The target, a bacterial DUF2384 domain-containing protein, poses a mixed chemical problem. Its site combines leucine, valine and alanine side chains with acidic and basic ones, so a binder must cover an oily surface while making room for charges that prefer water or an oppositely charged partner.

The target sequence is: MAPMSRIDLVKHGVPPEALGLLAADMGITREQLYVTLGVPRATMERKVRQHRRLNQDESERVVGVARLVGQVEQMVRDSGDPDGFDAARWTASWLQRSLPALGGARPGELMDTAEGREIVSGLVAQMQSGAYA

The starting binder, a helical miniprotein of 85 residues, is: MLSREEKIEQARVILRELADQVDEEEGRELMEAFERAVDSGSGEAIEELQKKYDRIIDRHDFSEEFVALANMAFRVFLRFLRRGR

The predicted pose of the binder on its target:
Amino acid sequence: MAPMSRIDLVKHGVPPEALGLLAADMGITREQLYVTLGVPRATMERKVRQHRRLNQDESERVVGVARLVGQVEQMVRDSGDPDGFDAARWTASWLQRSLPALGGARPGELMDTAEGREIVSGLVAQMQSGAYA
Amino acid sequence: MLSREEKIEQARVILRELADQVDEEEGRELMEAFERAVDSGSGEAIEELQKKYDRIIDRHDFSEEFVALANMAFRVFLRFLRRGR
């Protein structure tokens, strides 16, 4: 039965299991993920050990990175042959690349704020548009 | 780094979240297909799980946030099973 308003995972809190899975998906360590998320390692590792849900702010950060990976995956699917392309690993590598559009900063440096995540999402969208042009 | 058992268990937790948001029969069928894929590792069981997952995502109005996390968990799980790691 579908209730009136549901599936608000961010307000309920993302399960800490997502941290290890996202890091594994992206081919990075949990420590590297925490840097990208802008969250303290000790706090997050404690939540992982204790199976405690992430708070709303932490959850929004994890979801933001997962959504970016999903955006890249969809872009590749829309552009042609997704076989052999690892969207998550590509995203992890790309987040570390110095970009002229960011004045030499790396997109990963922007992922710790909602505004930064929107900027990075916009850059990914521009890459898709350029691929068609 | 996650061990084989940890990857399976962590994916199970996230897929259980999805299963709990749909009707009882649909959720049970998903988790049974998940366990069959874990137990056998066969391409047929994996394909069956994939179809049930896709149907659930397509038939329900999950938030983009939940779909992103569920897809991520599913992707990690399938990658592990297909490689036998």

All structures and outcomes here come from computation, and none has been confirmed by experiment.

The binder meets the target mainly through helices 1 and 4. Each design mutates the template, meaning the best binder so far, and is compared with it. Mutated residues always belong to the binder, and the partners they touch belong to the target.

What does D61E/R75M do? Asp61, in a loop, grazes target Ile7, while Arg75 on helix 4 forms salt bridges with target Asp25 and Glu73.

Result: The design is predicted to bind worse. Glu61 gains a backbone hydrogen bond with target Arg6, but Met75 hardly reaches Glu73, and binder Arg79 loses its bridge to target Asp86. Removing a positive charge from this acidic patch is the likely cost.

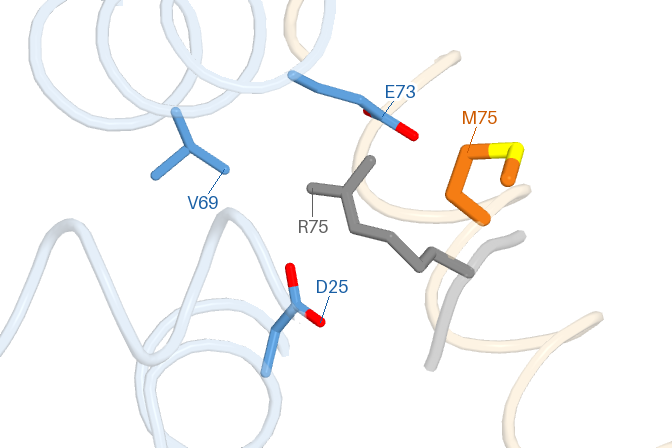
R75M beside target Asp25, Val69 and Glu73, with the old side chain gray, the new one orange and the target's residues blue. In every panel, a dashed line is a polar contact in that particular model; the discussion ignores those that don't recur across predictions.

How does E65D/M72V fare? Both positions lie on helix 4, where Glu65 rests against target Val10 and Val63, and Met72 covers Ala18, Leu21, Leu22 and Asp25.

Result: Predicted affinity rises, and this becomes the template. Asp65 forms a salt bridge with target Arg67, while Val72 exchanges Ala18 for Ala66 and keeps its other partners. The new charge pair, the compact hydrophobe or both may be responsible.

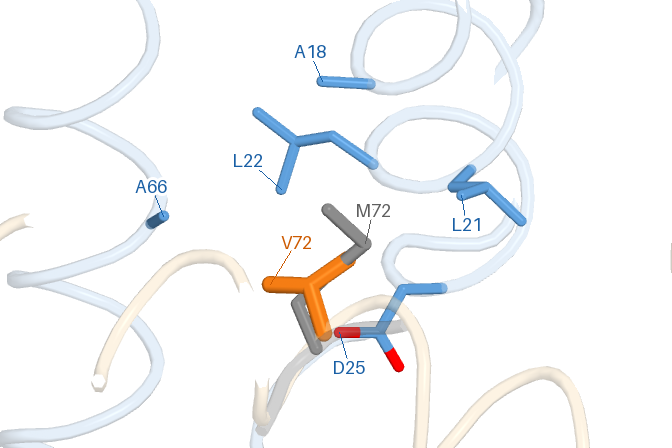
M72V among target Ala18, Leu21, Leu22, Asp25 and Ala66.

What follows from H60N/V72I? His60, in a loop, has no lasting contact with the target, whereas Val72 sits against Leu21, Leu22, Asp25 and Ala66.

Result: The calculation disfavors the pair. Asn60 stays out of contact and Ile72 has the same partners as valine, so the contacts do not explain the loss.

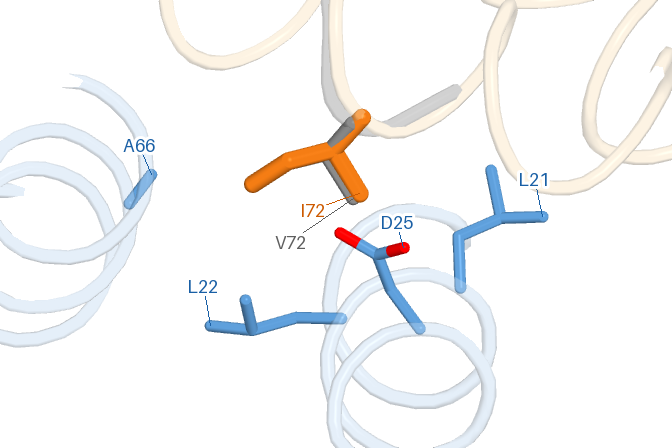
V72I with target Leu21, Leu22, Asp25 and Ala66.

What about V13K/F62T/V72Y? Val13 on helix 1 touches target Glu17, the loop residue Phe62 brushes Arg6, and Val72 occupies the patch around Leu21 and Leu22.

Result: The combination is predicted to be severely damaging, and no reliable binding arrangement emerges. A rigid tyrosine ring may not fit where valine or flexible methionine does, though the other two mutations could also contribute.

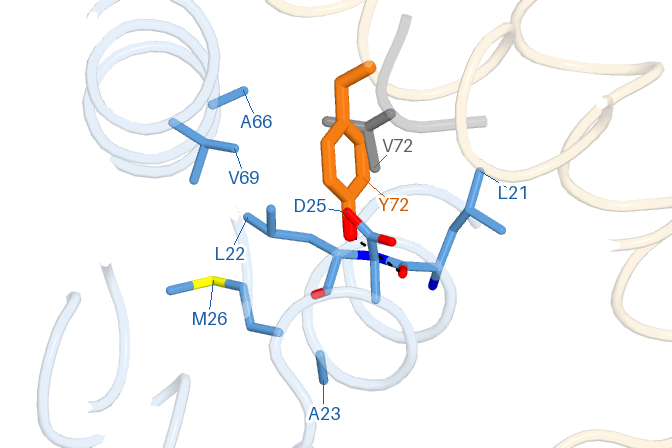
V72Y near target Leu21, Leu22, Asp25, Met26, Ala66 and Val69.

How does the binder respond to Q10H/A11M/E64D? On helix 1, Gln10 lies against target Glu17 and Leu21, and Ala11 skims Leu21. Glu64 on helix 4 pairs with Arg67.

Result: Predicted affinity falls. His10 and Met11 keep the old partners, but Asp64 loses the salt bridge. Its shorter reach may matter here, although three mutations share the outcome.

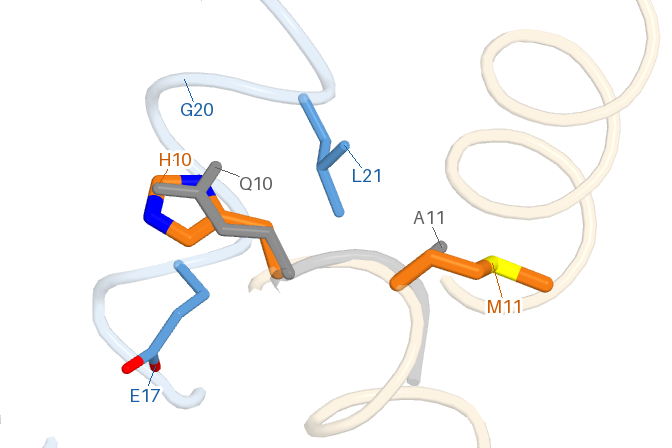
Q10H and A11M beside target Glu17, Gly20 and Leu21.

What happens with L2Q/A73Y? Leu2, in the N-terminal loop, rests on target Gly20 and Leu21, and Ala73 on helix 4 only just meets Leu21.

Result: The pair is predicted to be tolerated, with no clear change, and the template stays. The binder shifts: Gln2 lets go, Tyr73 leans on Leu21, and binder Ser63 gains hydrogen bonds to target Ser5. Helix 1 loses contacts with target Pro15 and Glu17, so gains and losses may cancel.

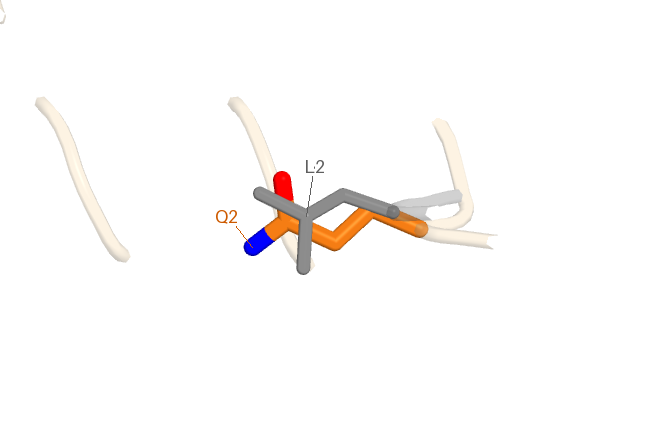
L2Q, with the old binder laid onto the new pose and no target residue near enough to draw.

What is the effect of A11R/V72I? Ala11 lies at the edge of target Leu21, and Val72 contacts that leucine along with Leu22, Asp25 and Ala66.

Result: This design is predicted to bind far worse and finds no credible pose. Ile72 kept its contacts when paired with Asn60, so suspicion falls on the long, charged Arg11, alone or in combination.

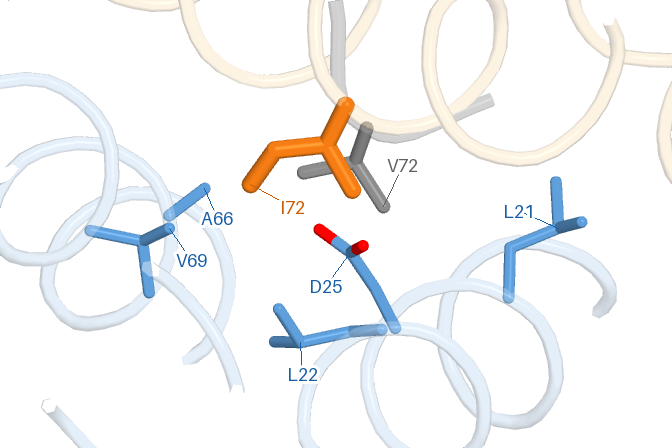
V72I with target Leu21, Leu22, Asp25, Ala66 and Val69.

How does A11L/L69A compare? Ala11 makes only glancing contact with target Leu21, while Leu69 on helix 4 nestles among Leu9, Val14 and Ala18.

Result: It is computed to be highly unfavorable, again without a dependable pose. Alanine probably leaves the hydrophobic patch at position 69 underfilled, but a cost from Leu11 cannot be excluded.

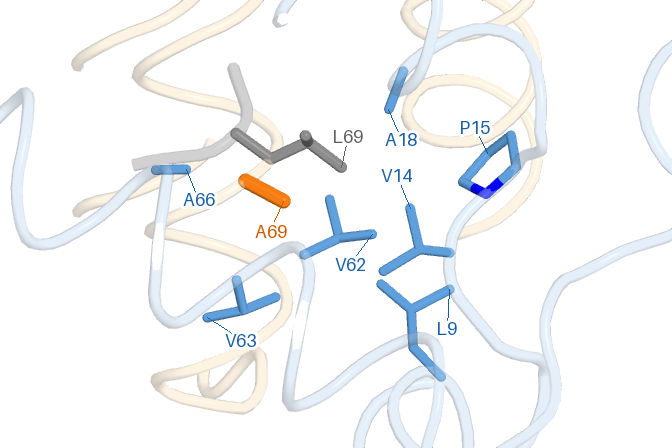
L69A among target Leu9, Val14, Pro15, Ala18, Val62, Val63 and Ala66.

What comes of E17F/D65L? Binder Glu17 on helix 1 touches target Pro15 and pairs with Arg53, while Asp65 touches Val63 and pairs with Arg67.

Result: Predicted affinity falls sharply. Phe17 contacts target Leu9, Pro15 and Arg53, and Leu65 contacts Val63 and Arg67, but both salt bridges are gone. Nonpolar contact seemingly cannot repay leaving both arginines without these partners.

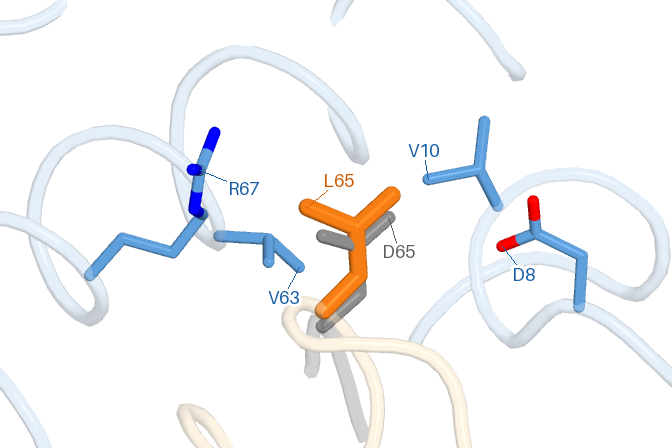
D65L beside target Asp8, Val10, Val63 and Arg67.

What does E17Y/R79K bring? Binder Glu17 still lies by target Pro15 and Arg53, and Arg79 on helix 4 bridges to Asp25 and Asp86.

Result: The calculation favors this design, which becomes the template. Tyr17 gives up the salt bridge but rests on target Ser5 and hydrogen-bonds to the backbone of Met4 and Ser5. Lys79 retains both bridges and adds a hydrogen bond to the Asp25 backbone. Either set of new bonds could underlie the gain.

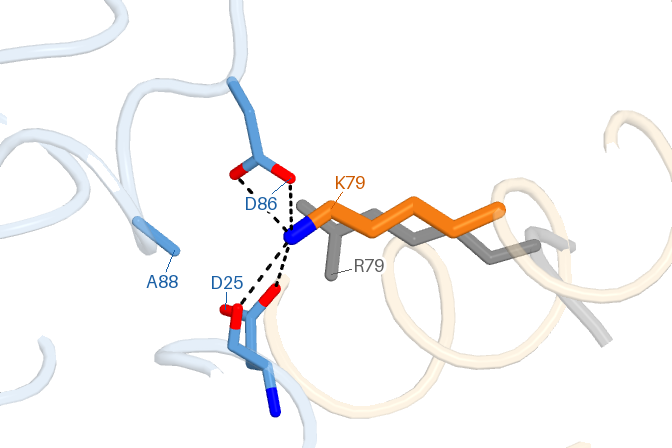
R79K with target Asp25, Asp86 and Ala88.

Where does L2R/E64D/R75H lead? Leu2 touches target Leu21, Glu64 pairs with Arg67, and Arg75 both lies against and bridges to Asp25 and Glu73.

Result: These mutations are predicted to be very damaging. The binder moves, Arg2 makes no stable contact, and His75 scarcely reaches the two acids. Asp64 keeps its salt bridge this time, which points toward the other changes, particularly the short, mostly uncharged histidine.

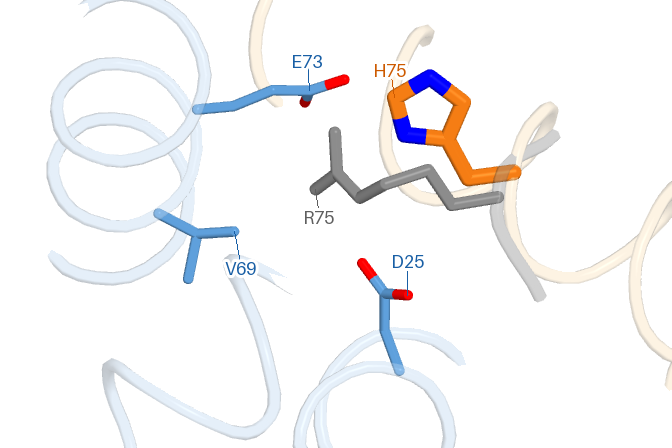
R75H beside target Asp25, Val69 and Glu73.

How does Q21V/F62P/D65Y turn out? Gln21 on helix 1 brushes target Ser5 and Arg6, and Phe62 rests on Ser5. Asp65 touches Val63 and pairs with Arg67, but also sits near the like-charged Asp8.

Result: The design is predicted to bind worse. In a shifted pose, Val21 grazes Ser5, Pro62 loses contact, and Tyr65 lies against Val10, Val63 and Arg67. Binder Glu64 also loses its bridge, and leaving Arg67 without either acid may outweigh the relief of repulsion.

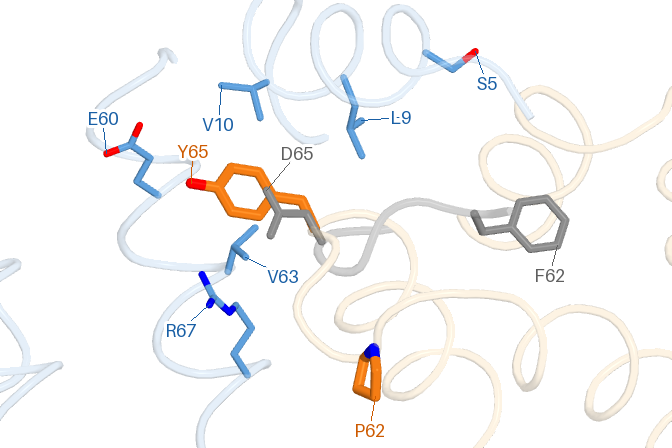
D65Y and F62P with target Ser5, Leu9, Val10, Glu60, Val63 and Arg67.

What happens with Y17V/D61Q? Tyr17 rests on target Ser5 and bonds to the backbone of Met4 and Ser5, while Asp61 lightly touches Arg6.

Result: The pair is computed to be unfavorable. Gln61 remains peripheral, and Val17 has no persistent contact. Losing the tyrosine's hydrogen bonds is a plausible cause in this template.

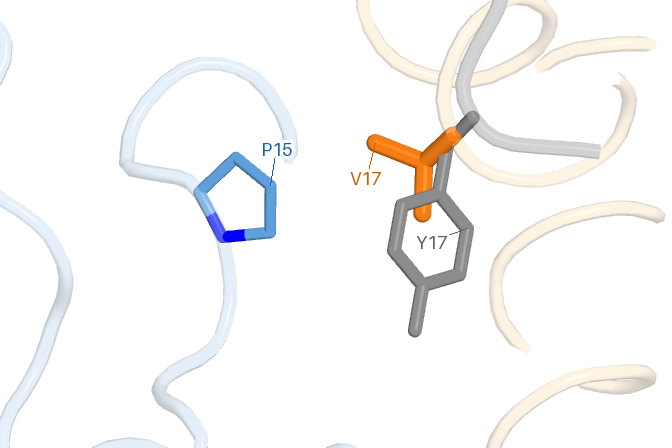
Y17V near target Pro15, with the old binder laid onto the new pose.

What does L69F/V76A do to helix 4? Leu69 contacts target Leu9, Val14 and Val63, and Val76 contacts Leu21, Ala24 and Asp25.

Result: Predicted affinity falls steeply. Phe69 keeps Leu9 and Val14 and trades Val63 for Pro15 and Ala18, while Ala76 loses Ala24. The binder shifts, and its Val72 leaves target Leu21 and Asp25, suggesting that the ring pushes the helix out of place.

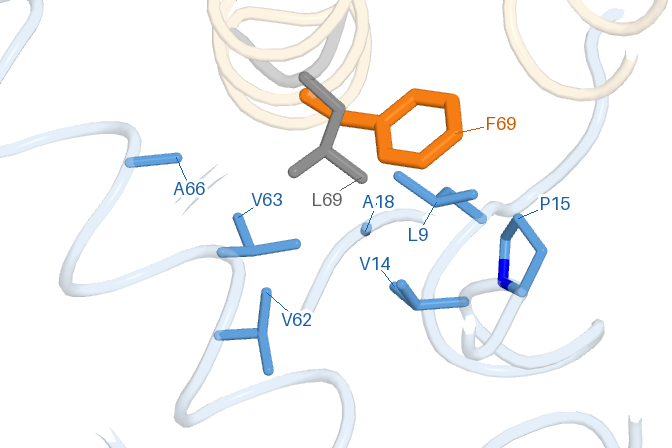
L69F among target Leu9, Val14, Pro15, Ala18, Val62, Val63 and Ala66.

And what of K7V/V76A? Lys7 on helix 1 has no regular partner on the target, and Val76 again lies against Leu21, Ala24 and Asp25.

Result: This pair is predicted to be advantageous and joins the template. Val7 grazes Leu21 and Ala24, Ala76 touches only Asp25, and helix 1 gains contacts with target Pro15 and Glu17. Smaller side chains may let that helix settle closer. The outcome also makes Phe69 the likelier culprit in the previous design.

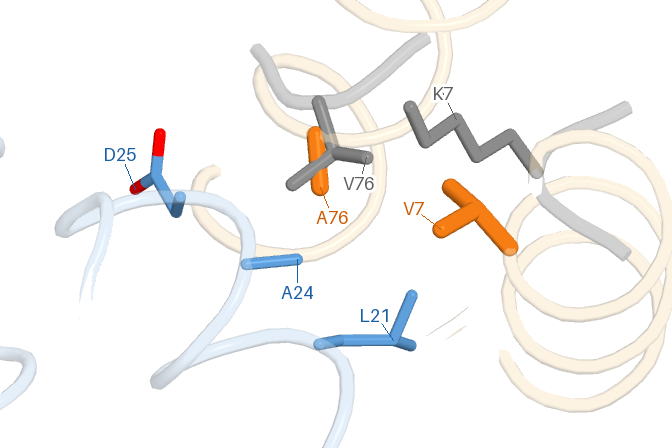
V76A and K7V beside target Leu21, Ala24 and Asp25.

How does this template take Y17S/D61Q? Tyr17 now rests on target Met4 without its earlier hydrogen bonds, and Asp61 makes no consistent contact.

Result: Predicted affinity is essentially unchanged, so the template stays. Ser17 is out of contact, Gln61 skims target Arg6, and binder Gln21 loses a hydrogen bond to the Met4 backbone. Tyrosine's value apparently depends on its surroundings.

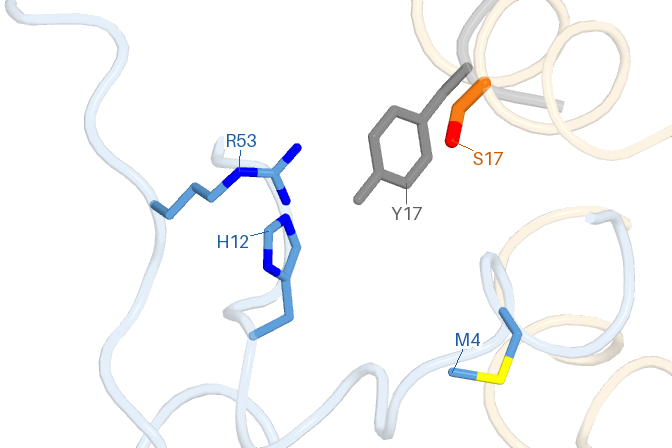
Y17S with target Met4, His12 and Arg53.

What is the outcome of Q10D/A11S/L69I? Gln10 lies against target Glu17 and Leu21, Ala11 brushes Leu21, and Leu69 contacts Leu9, Val14 and Ala18.

Result: The design is predicted to bind better and becomes the template. Asp10 and Ser11 keep the same partners, while Ile69 exchanges Val14 for Val63. Isoleucine offers leucine's size with different branching, which may fit better, but its share of the gain is not isolated.

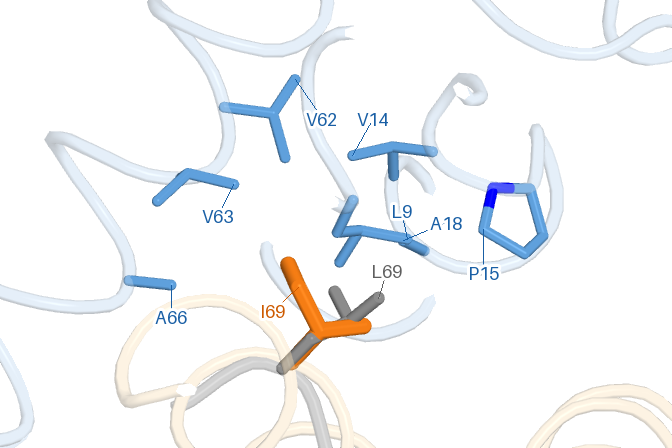
L69I among target Leu9, Val14, Pro15, Ala18, Val62, Val63 and Ala66.

What does M1G/S11A do? Met1, at the binder's N-terminus, touches target Gly27, and Ser11 grazes Leu21.

Result: The calculation finds it neutral, and the template is kept. Gly1 loses contact, Ala11 grazes Leu21 as serine did, and binder Tyr17 leaves target Met4. Neither the terminal contact nor the serine hydroxyl appears essential.

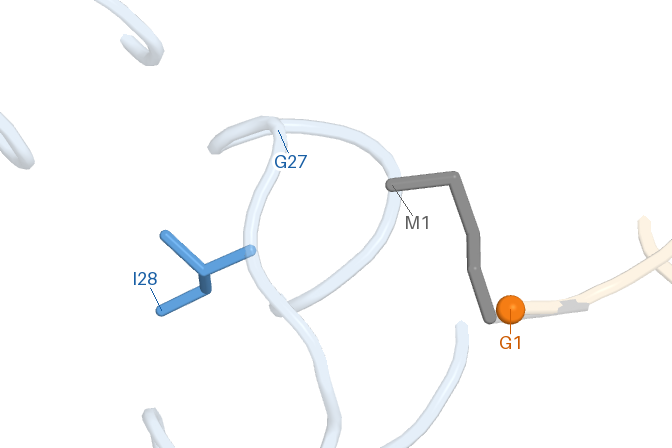
M1G beside target Gly27 and Ile28.

How does Q21N/Q50K fare? Gln21 touches target Met4 and hydrogen-bonds to its backbone, while Gln50 on helix 3 has no sustained contact.

Result: Both mutations together are predicted to be tolerated, leaving the template in place. Asn21 touches Met4 without the hydrogen bond, Lys50 finds no partner, and binder Tyr17 loses Met4. This edge of the interface seems forgiving.

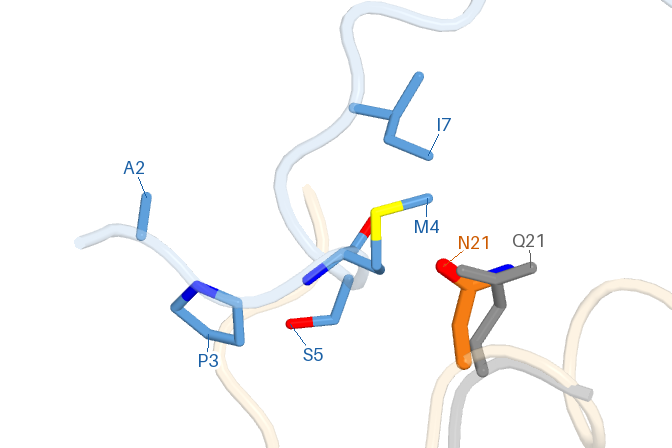
Q21N near target Ala2, Pro3, Met4, Ser5 and Ile7.

The best design overall carries K7V/Q10D/A11S/E17Y/E65D/L69I/M72V/V76A/R79K. It is predicted to bind far better than the starting binder, with a confidently modelled interface.

Its sequence is: MLSREEVIEDSRVILRYLADQVDEEEGRELMEAFERAVDSGSGEAIEELQKKYDRIIDRHDFSEDFVAIANVAFRAFLKFLRRGR

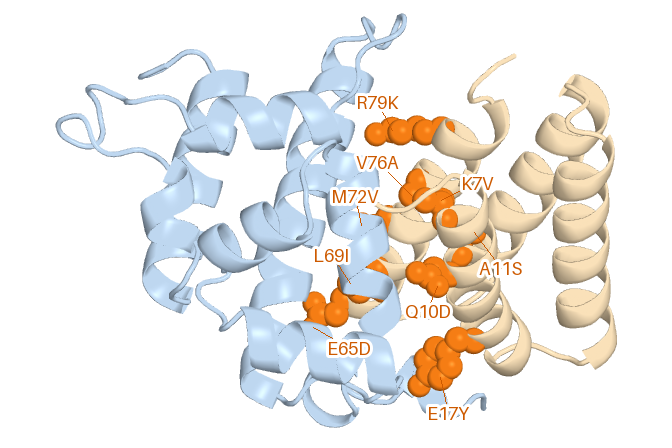
The whole final complex, with the target pale blue, the binder pale orange and side chains that differ from the start as orange spheres.

What does this target want from a binder? Every design changes several residues, so the lessons for single positions are inferences. The predictions favor a helix 4 with medium-sized aliphatic residues at its center: Ile69 against target Leu9, Ala18 and Val63, and Val72 against Leu21, Leu22 and Ala66. Designs with an aromatic ring at either position, or alanine at 69, are strongly disfavored, and even isoleucine at 72 appears only in disfavored designs.

They also favor complementary charges on either side of that center. Binder Glu64 and Asp65 pair with target Arg67, while binder Arg75 and Lys79 serve target Asp25, Glu73 and Asp86. Every design that removes the charge at 65 or 75 is predicted to bind worse.

Around target Leu21 and Ala24, the calculations favor modest side chains, such as binder Val7, Ala76 and alanine or serine at 11, where larger residues are best avoided. Binder positions 1, 17 and 21 appear more flexible in the later templates, so the hydrophobic center and its flanking salt bridges are the features to preserve first.